The site on this SixA phosphatase family protein from Flammeovirgaceae poses a problem of mixed chemistry. Phenylalanines and aliphatic side chains lie across its loops and helices, interspersed with glutamates, glutamines and threonines. A binder has to cover the greasy surface while leaving the polar groups with partners or access to water.

Target sequence: MKQVYLIRHAKAEKVFSGFSDFERTLSQKGIFDATRLGGALKQKKVHFDKLYFSPALRTTQTAELLQEQMSLSTGIMEEVPMIYNSSAASLYRFLCQLNDQENVVGIVGHNPALTHFLEFITCEEGIHFPTSGCVQVQFDVSGWEEIMQGLGEIKSMEGMG

Starting minibinder, 63 residues: MTFEESLSPEELAQLKALNERSLDDPEAREEFRKVMLKASKKFARELLREARERGEGRRRRRV

Backbone model:
């Protein structure tokens, strides 16, 4: 049994004077929303074997707030540069290559890649990923390399509106 | 209040200086990232603490 929690970063500030998109930080609303998401996941007793996140500041901040609220070890945090410019295909390949000892993972990333990946792996359509949105996808497989289009089952949603 | 508005003049000047050097210097870029993450974590921690205190204050006043 393999599970992935697909998480879109929380609401970010617009680019402020002289800085790039990569350095956008979370807004106040984003901080509260990420904290609320972490609380909801903790209440459900969710535990990640790994929490993967894009290196953008907004995704890093979101991952750090989740780790803190869920009381998870910092040792499960792993920054993954490819997530910043990912696609459904690159996310699929990334998941297929995970260590099979990792049964439950989180991915903090960006749209449209998260939405496109969710649609690909579940064959569900019309699911919008808002900021701080979280979708739990389960695969009835013993290894990550066994996941394929349409095999994902949505088990829960948080912050999806 | 935004994160940018929460920075002291000194903090903002430090971040701007590091950002300018980051264009040509990978070590300055890494330092910029560390300072930004540290400052943003401090901002988030204070924001959440203040919100908790306001919630506790409202409950006491309503009693």
């Amino acid at each position: 049994m393999k599970q992935v929690y697909l998480i879109r970063h929380a609401k970010a500030e617009k680019v402020f004077s002289g800085f790039s998109d990569f350095e956008r930080t979370l807004s106040q609303k984003g901080i509260f929303d990420a904290t609320r998401l972490g609380g909801a996941l903790k209440q459900k007793k969710v535990h990640f074997d790994k929490l993967y996140f894009s290196p953008a500041l907004r995704t890093t901040q979101t991952a750090e707030l989740l780790q803190e609220q869920m009381s998870l070890s910092t040792g499960i945090m792993e920054e993954v540069p490819m997530i910043y410019n990912s696609s459904a295909a690159s996310l699929y390949r990334f998941l297929c290559q995970l260590n099979d000892q990792e049964n439950v993972v989180g991915i903090v990333g960006h749209n449209p890649a998260l939405t496109h990946f969710l649609e690909f792996i579940t064959c569900e359509e019309g699911i919008h990923f808002p900021t701080s949105g979280c979708v739990q996808v389960q695969f009835d497989v013993s290894g990550w390399e066994e996941i394929m289009q349409g095999l994902g089952e949505i088990k829960s949603m948080e912050g999806m509106g | 209040m935004t994160f940018e508005e929460s920075l002291s003049p000194e903090e903002l000047a430090q971040l701007k200086a590091l950002n300018e050097r980051s264009l040509d210097d990978p070590e300055a870029r890494e330092e910029f990232r560390k300072v930004m993450l540290k400052a943003s974590k401090k901002f988030a921690r204070e924001l959440l603490r203040e919100a908790r205190e306001r919630g506790e204050g409202r409950r006491r006043r309503r009693v």

All structures here are predicted, and every effect on binding is a computed judgment of the modelled interface rather than a measurement.

In the starting design, the binder's N-terminal loop and helix 1 mainly meet target loop residues, while helix 2 stretches from target F19 past L57 to I31. Each variant is built on the best design so far, called the incumbent, and compared with it.

## Variant 1: L37P

L37P, in binder helix 2, ranks far worse than the starting design. The leucine rests against target L57 and T60, whereas the proline variant cannot be placed reliably on the target. Proline lacks a backbone NH and probably disrupts the helix.

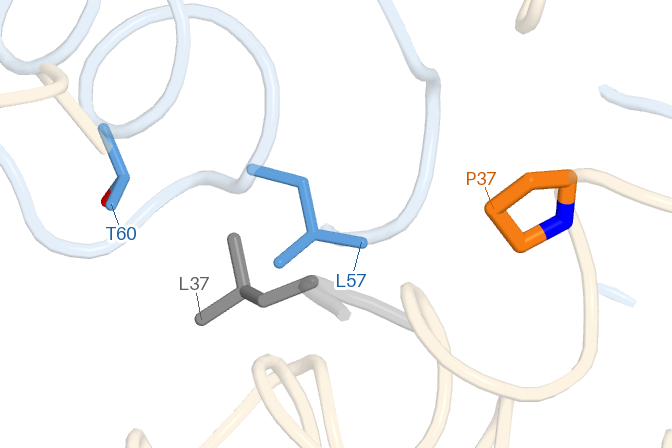
L37P laid onto the earlier design's pose, with the old side chain gray, the new one orange, and target L57 and T60 blue. Only one of the repeated predictions is pictured each time, with dashes for its possible hydrogen bonds; some don't hold up in repeat predictions, and the text doesn't count them.

## Variant 2: L37W

L37W, at the same position, is computed to be unfavorable. The tryptophan leaves target L57 and T60 for L26, I31, Q61 and L65, and hydrogen bonds to E64. The pose shifts, and binder M1, N19 and R33 lose their respective hydrogen bonds to target Q28, G18 and T60. Accommodating the large ring seems to cost more than its new contacts return.

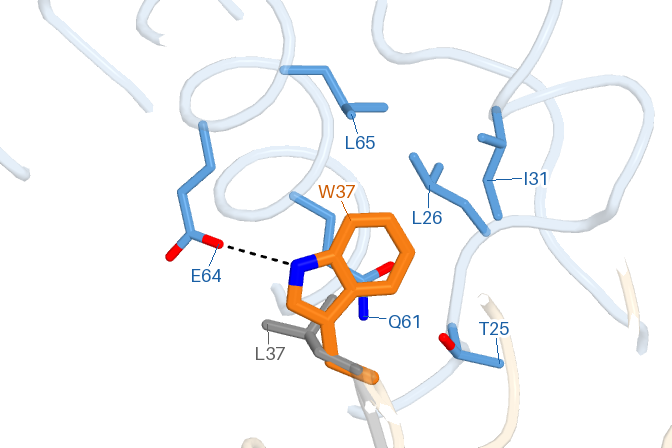
L37W, with the old binder laid onto the new pose, near target L26, I31, Q61, E64 and L65.

## Variant 3: F3L and S40N

Combining F3L in the binder's N-terminal loop with S40N in helix 2 gives a design that ranks far worse. Originally F3 touches target T25 and S40 touches target Q61. The variant has no dependable modelled placement, so contacts cannot show which mutation does the harm.

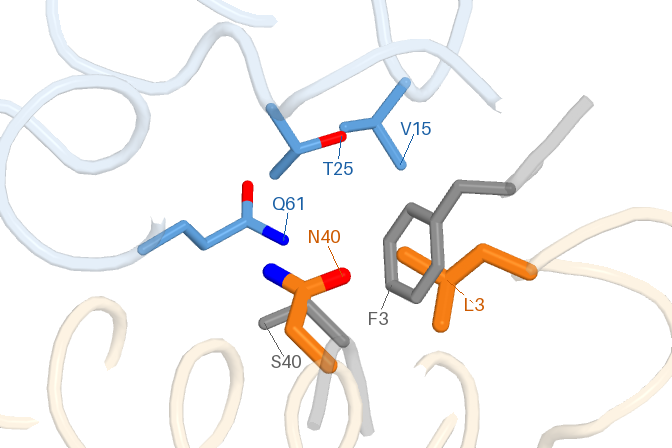
S40N and F3L with target V15, T25 and Q61.

## Variant 4: K41R

K41R, in helix 2, ranks better and is carried forward. The lysine forms a salt bridge with target E68, and the arginine pairs with target E64 instead. Since the charge is unchanged, the gain may come from geometry: arginine is longer, and its flat guanidinium group suits a carboxylate well.

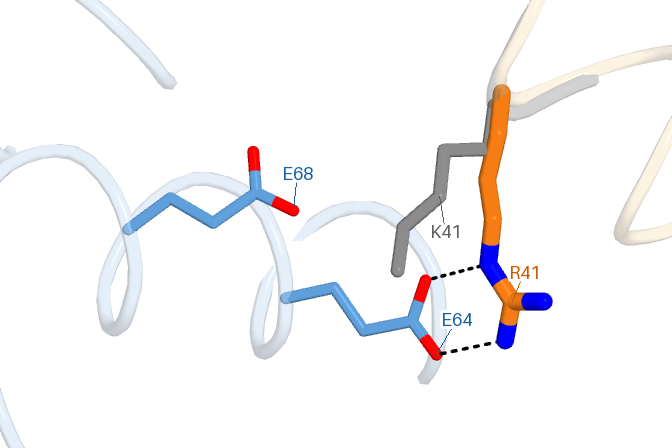
K41R beside target E64 and E68.

## Variant 5: N19H

In helix 1, N19H is computed to be favorable, and it joins K41R in the incumbent. Both side chains lie against target F19, but the hydrogen bond moves from the backbone of target G18 to target E23. An imidazole plausibly fits this spot because it offers a ring to the phenylalanine and a donor to the acid.

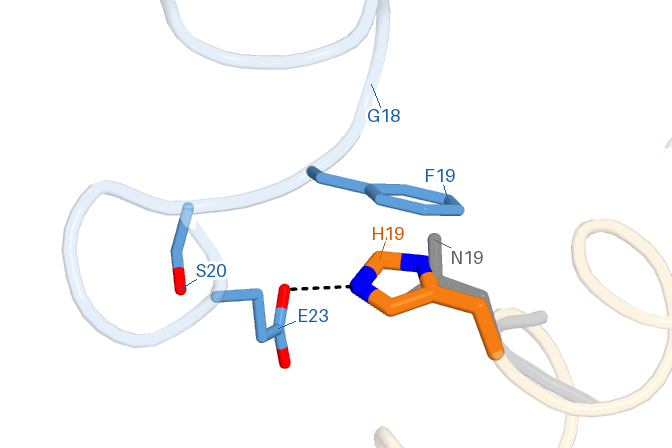
N19H among target G18, F19, S20 and E23.

## Variant 6: K16Y

K16Y, also in helix 1, ranks about level with the incumbent and is not kept. Lysine already leans on target F19, and tyrosine does the same. The ring appears to add little to what the lysine's hydrocarbon stem provides.

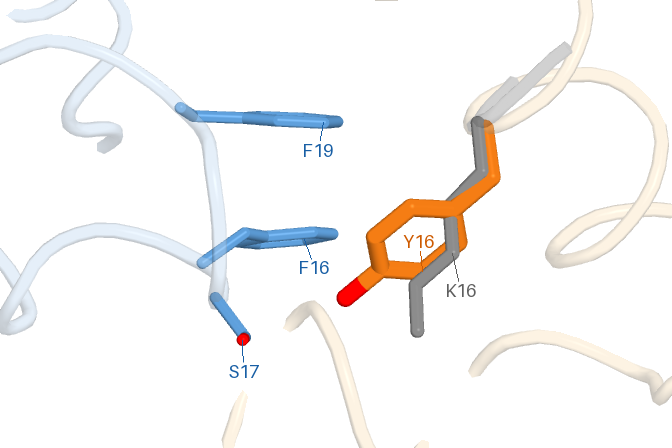
K16Y with target F16, S17 and F19.

## Variant 7: S40F and L47F

The helix 2 pair S40F and L47F ranks better, and both enter the incumbent. Serine 40 reaches only target Q61, while phenylalanine there also covers target T25, L26 and I31. Binder F47 keeps the leucine's target partners, Q28, I31 and F32.

Elsewhere, binder L12 meets target F16 and binder R45 gains a salt bridge with target E68. Binder R33 loses touch with target L57, as do binder L48 and A51 with target F32. Filling space at position 40 is an attractive explanation, but neither mutation is tested alone.

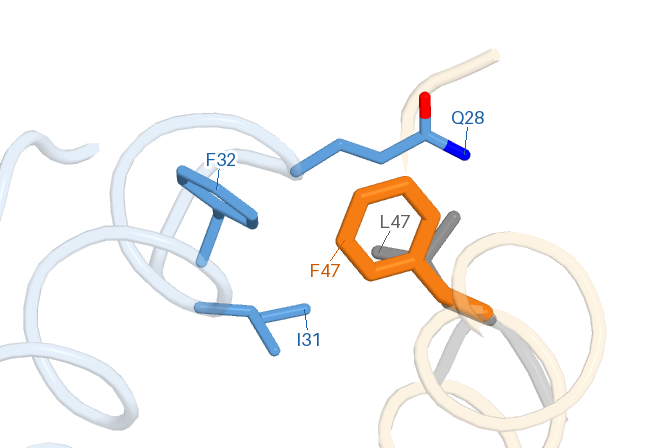
L47F against target Q28, I31 and F32.

## Variant 8: M36F and A44L

Together, M36F and A44L in helix 2 are computed to be strongly unfavorable. Position 36 keeps target F16, F19 and L57 and adds T25, while position 44 keeps target I31 and adds L65. Between them, however, binder F40 loses target T25 and L26, and farther away binder T2 loses target E13. Extra bulk a helical turn to either side may crowd F40, though the share of each mutation is unknown.

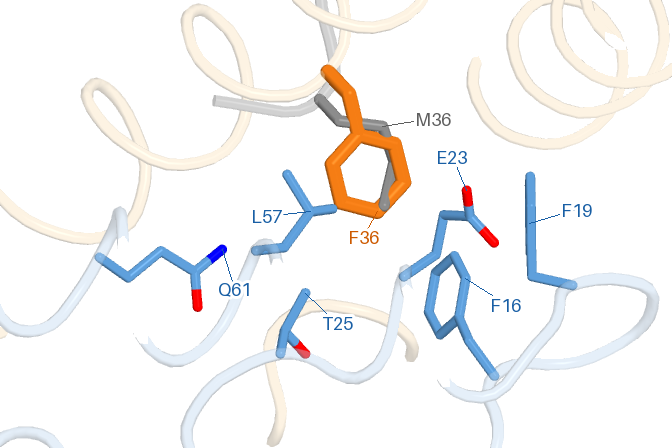
M36F with target residues including F16, F19, T25 and L57.

## Variant 9: L7N

The loop mutation L7N ranks worse. Leucine sits against target F16, but asparagine finds no lasting partner. The surroundings rearrange: binder L12 also leaves target F16, and binder T2 and F3 leave target E13 and T25. New contacts from other binder residues to target V15 and F16 apparently do not compensate, which suggests that a nonpolar residue here helps organize the loop.

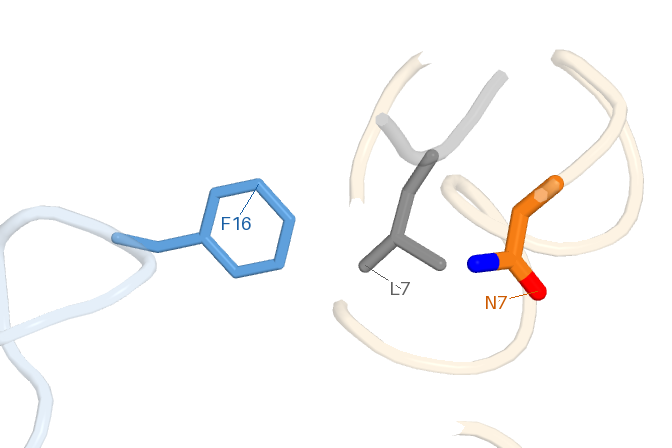
L7N next to target F16.

## Variant 10: M1E and E4Y

M1E with E4Y, both in the N-terminal loop, leaves the ranking essentially unchanged, and the incumbent stays. Position 1 retains its backbone hydrogen bond to target Q28. Tyrosine 4 keeps the glutamate's contact with target F16, adds target F19 and T25, and hydrogen bonds to the backbone of target E23. Meanwhile binder F3 and L7 lose target F16, and binder M36 loses target F19, so the tyrosine may largely take over surface that was already covered.

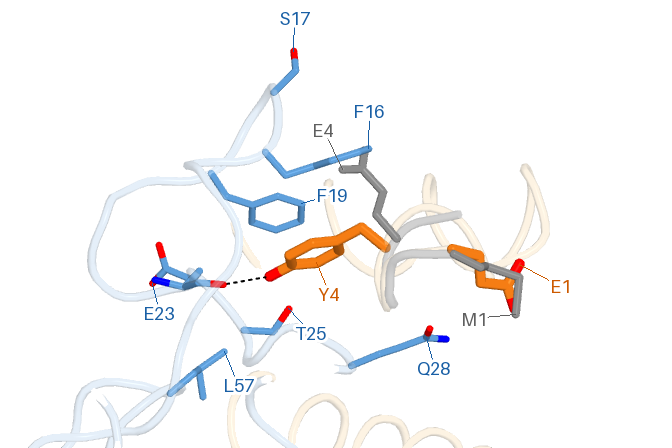
E4Y and M1E with target residues including F16, F19, E23, T25 and Q28.

## Variant 11: K16R

K16R is computed to be roughly neutral and is not adopted. The arginine trades the lysine's contact with target F19 for a hydrogen bond to the backbone of target S17. Taken with K16Y, this suggests a tolerant position.

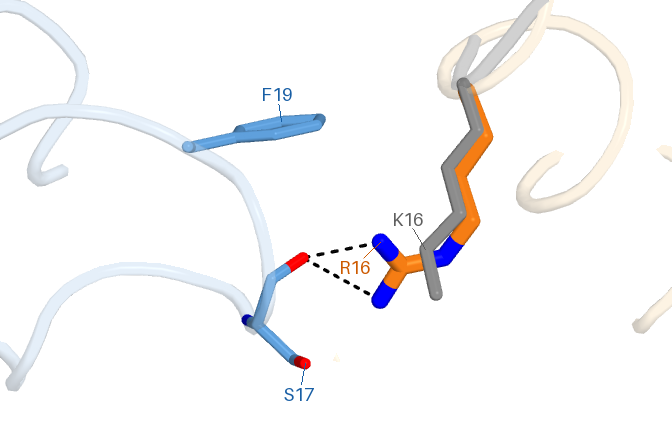
K16R near target S17 and F19.

## Variant 12: H19N

H19N, which restores the starting residue, ranks worse. Asparagine still touches target F19 but lacks the histidine's hydrogen bond to target E23. This agrees with variant 5 and supports the inference that the bond contributes to predicted binding.

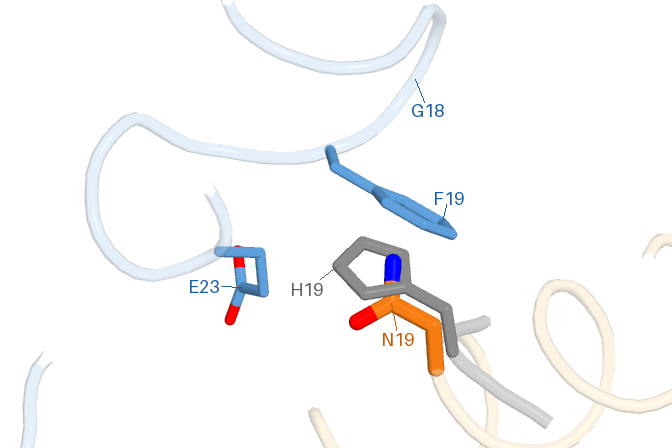
H19N with target G18, F19 and E23.

## Variant 13: F3V and A44V

With F3V in the loop and A44V in helix 2, the design ranks far worse. Binder F3 spans target F16 and T25, whereas the shorter valine holds no consistent contact. Valine 44 adds target L65 to I31, as leucine did. Binder L7 loses target F16, binder F40 slips from target T25 toward L65, and binder R45 loses its salt bridge to target E68. Lost loop contacts, crowding along the helix, or both could be responsible.

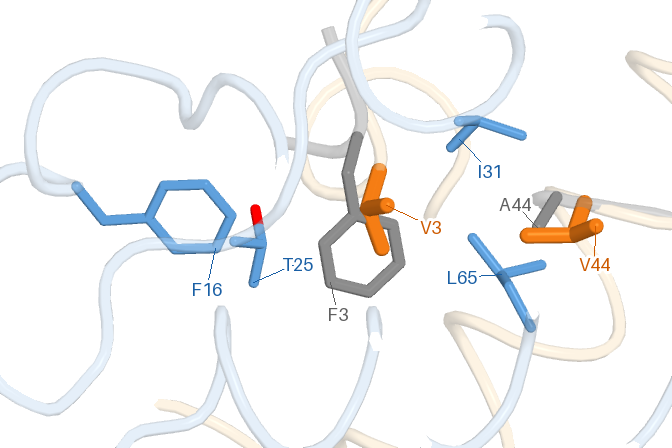
A44V and F3V with target F16, T25, I31 and L65.

## Variant 14: R33W

R33W, in helix 2, is computed to be unfavorable. The arginine forms a salt bridge with target E79 and hydrogen bonds to target T60 and the P55 backbone. Tryptophan replaces these with nonpolar contacts to target F22, A56 and L57, and binder R29 picks up a salt bridge with target E23. The arginine's polar network seems to be worth more than these replacements.

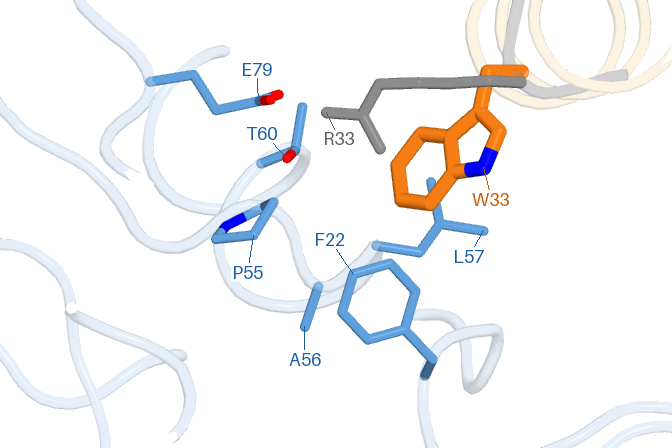
R33W among target F22, P55, A56, L57, T60 and E79.

## Variant 15: F3Q and R33V

The variant carrying F3Q and R33V ranks far worse. Glutamine 3 stays against target F16, with a hydrogen bond to target T25 and a backbone hydrogen bond to target E13. Valine 33 only grazes target L57 and makes none of the arginine's polar links. Binder K16, L37 and F40 also lose target F19, L57 and T25, respectively. In light of R33W, removing the arginine is a likely contributor, but F3Q may share the cost.

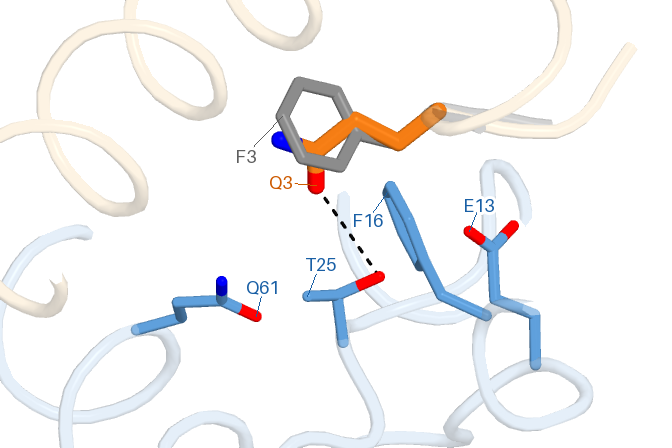
F3Q with target E13, F16, T25 and Q61.

## Variant 16: E4V and R41Y

Pairing E4V in the loop with R41Y in helix 2 is computed to be unfavorable. Valine 4 touches target F16 as the glutamate does. Tyrosine 41 gives up the salt bridge with target E64 and instead lies against target E68, hydrogen bonding to it. Binder F3 and L7 also come away from target F16. Losing a positive charge beside the glutamates may matter, although that cannot be separated from the loop change.

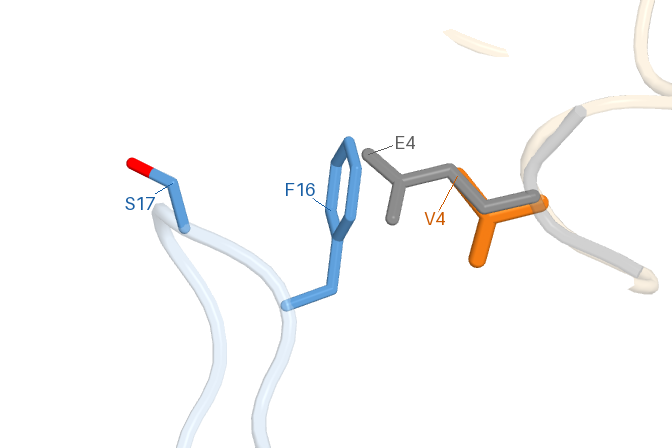
E4V beside target F16 and S17.

## Variant 17: L15W and F40L

L15W in helix 1, together with F40L in helix 2, ranks far worse. In the incumbent, L15 only brushes target F19, while F40 nestles among target T25, L26, I31 and Q61. The prediction yields no trustworthy complex for the variant, leaving it unclear whether the larger residue at 15, the smaller one at 40, or both are at fault.

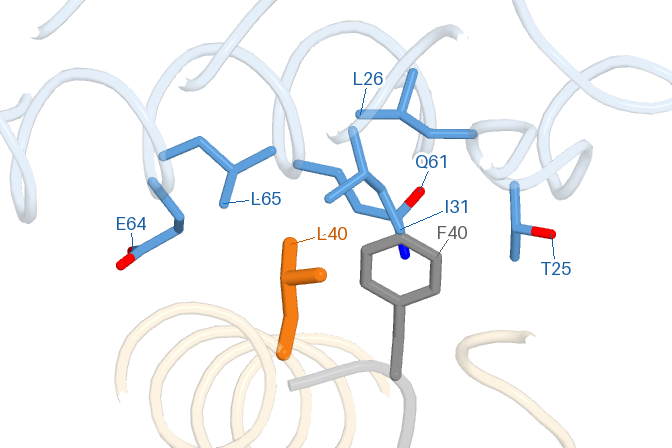
F40L with target residues including T25, L26, I31 and Q61.

## The resulting design

The best design overall is variant 7, which carries N19H, S40F, K41R and L47F. It ranks far better than the starting design, and its interface is predicted with confidence.

Final sequence: MTFEESLSPEELAQLKALHERSLDDPEAREEFRKVMLKAFRKFAREFLREARERGEGRRRRRV

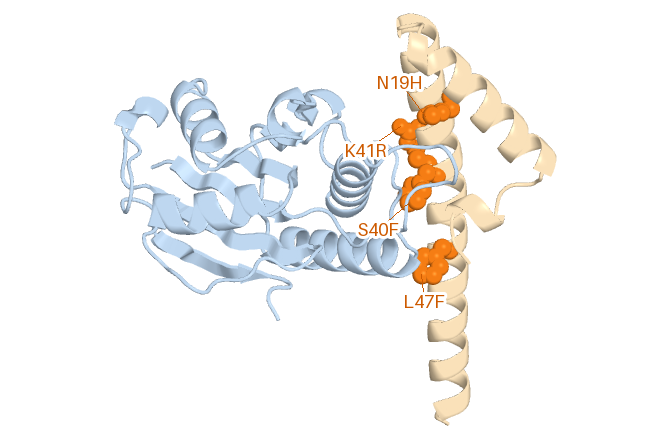
The whole final complex, with the target pale blue, the binder pale orange, and side chains that differ from the start as orange spheres.

## What the predictions favor

The predictions favor a nonpolar face on binder helix 2. M36 and L37 cover target L57, F40 sits among target T25, L26, I31 and Q61, and F43, A44, F47 and L48 gather around target I31. The phenylalanines at 40 and 47 are supported only as a pair. Binder F3, L7 and L12 form another nonpolar cluster around target F16.

Around these patches, the favored side chains match particular target acids: arginine at 33 for target E79 and the nearby T60 and P55, arginine at 41 for target E64, and histidine at 19 for target E23 and the ring of F19. Binder R45 pairs with target E68. Binder position 16 accepts lysine, tyrosine or arginine, and M1E with E4Y is also tolerated.

The predictions argue against proline or tryptophan at binder position 37, asparagine at 7 or 19, and tryptophan at 33. Replacing F3, F40 or R41, or enlarging positions 15, 36 or 44, also looks risky, though that evidence comes only from paired mutations. On this target, a side chain that gains contacts often costs its neighbors theirs, so added bulk is best judged by its effect on the whole modelled interface.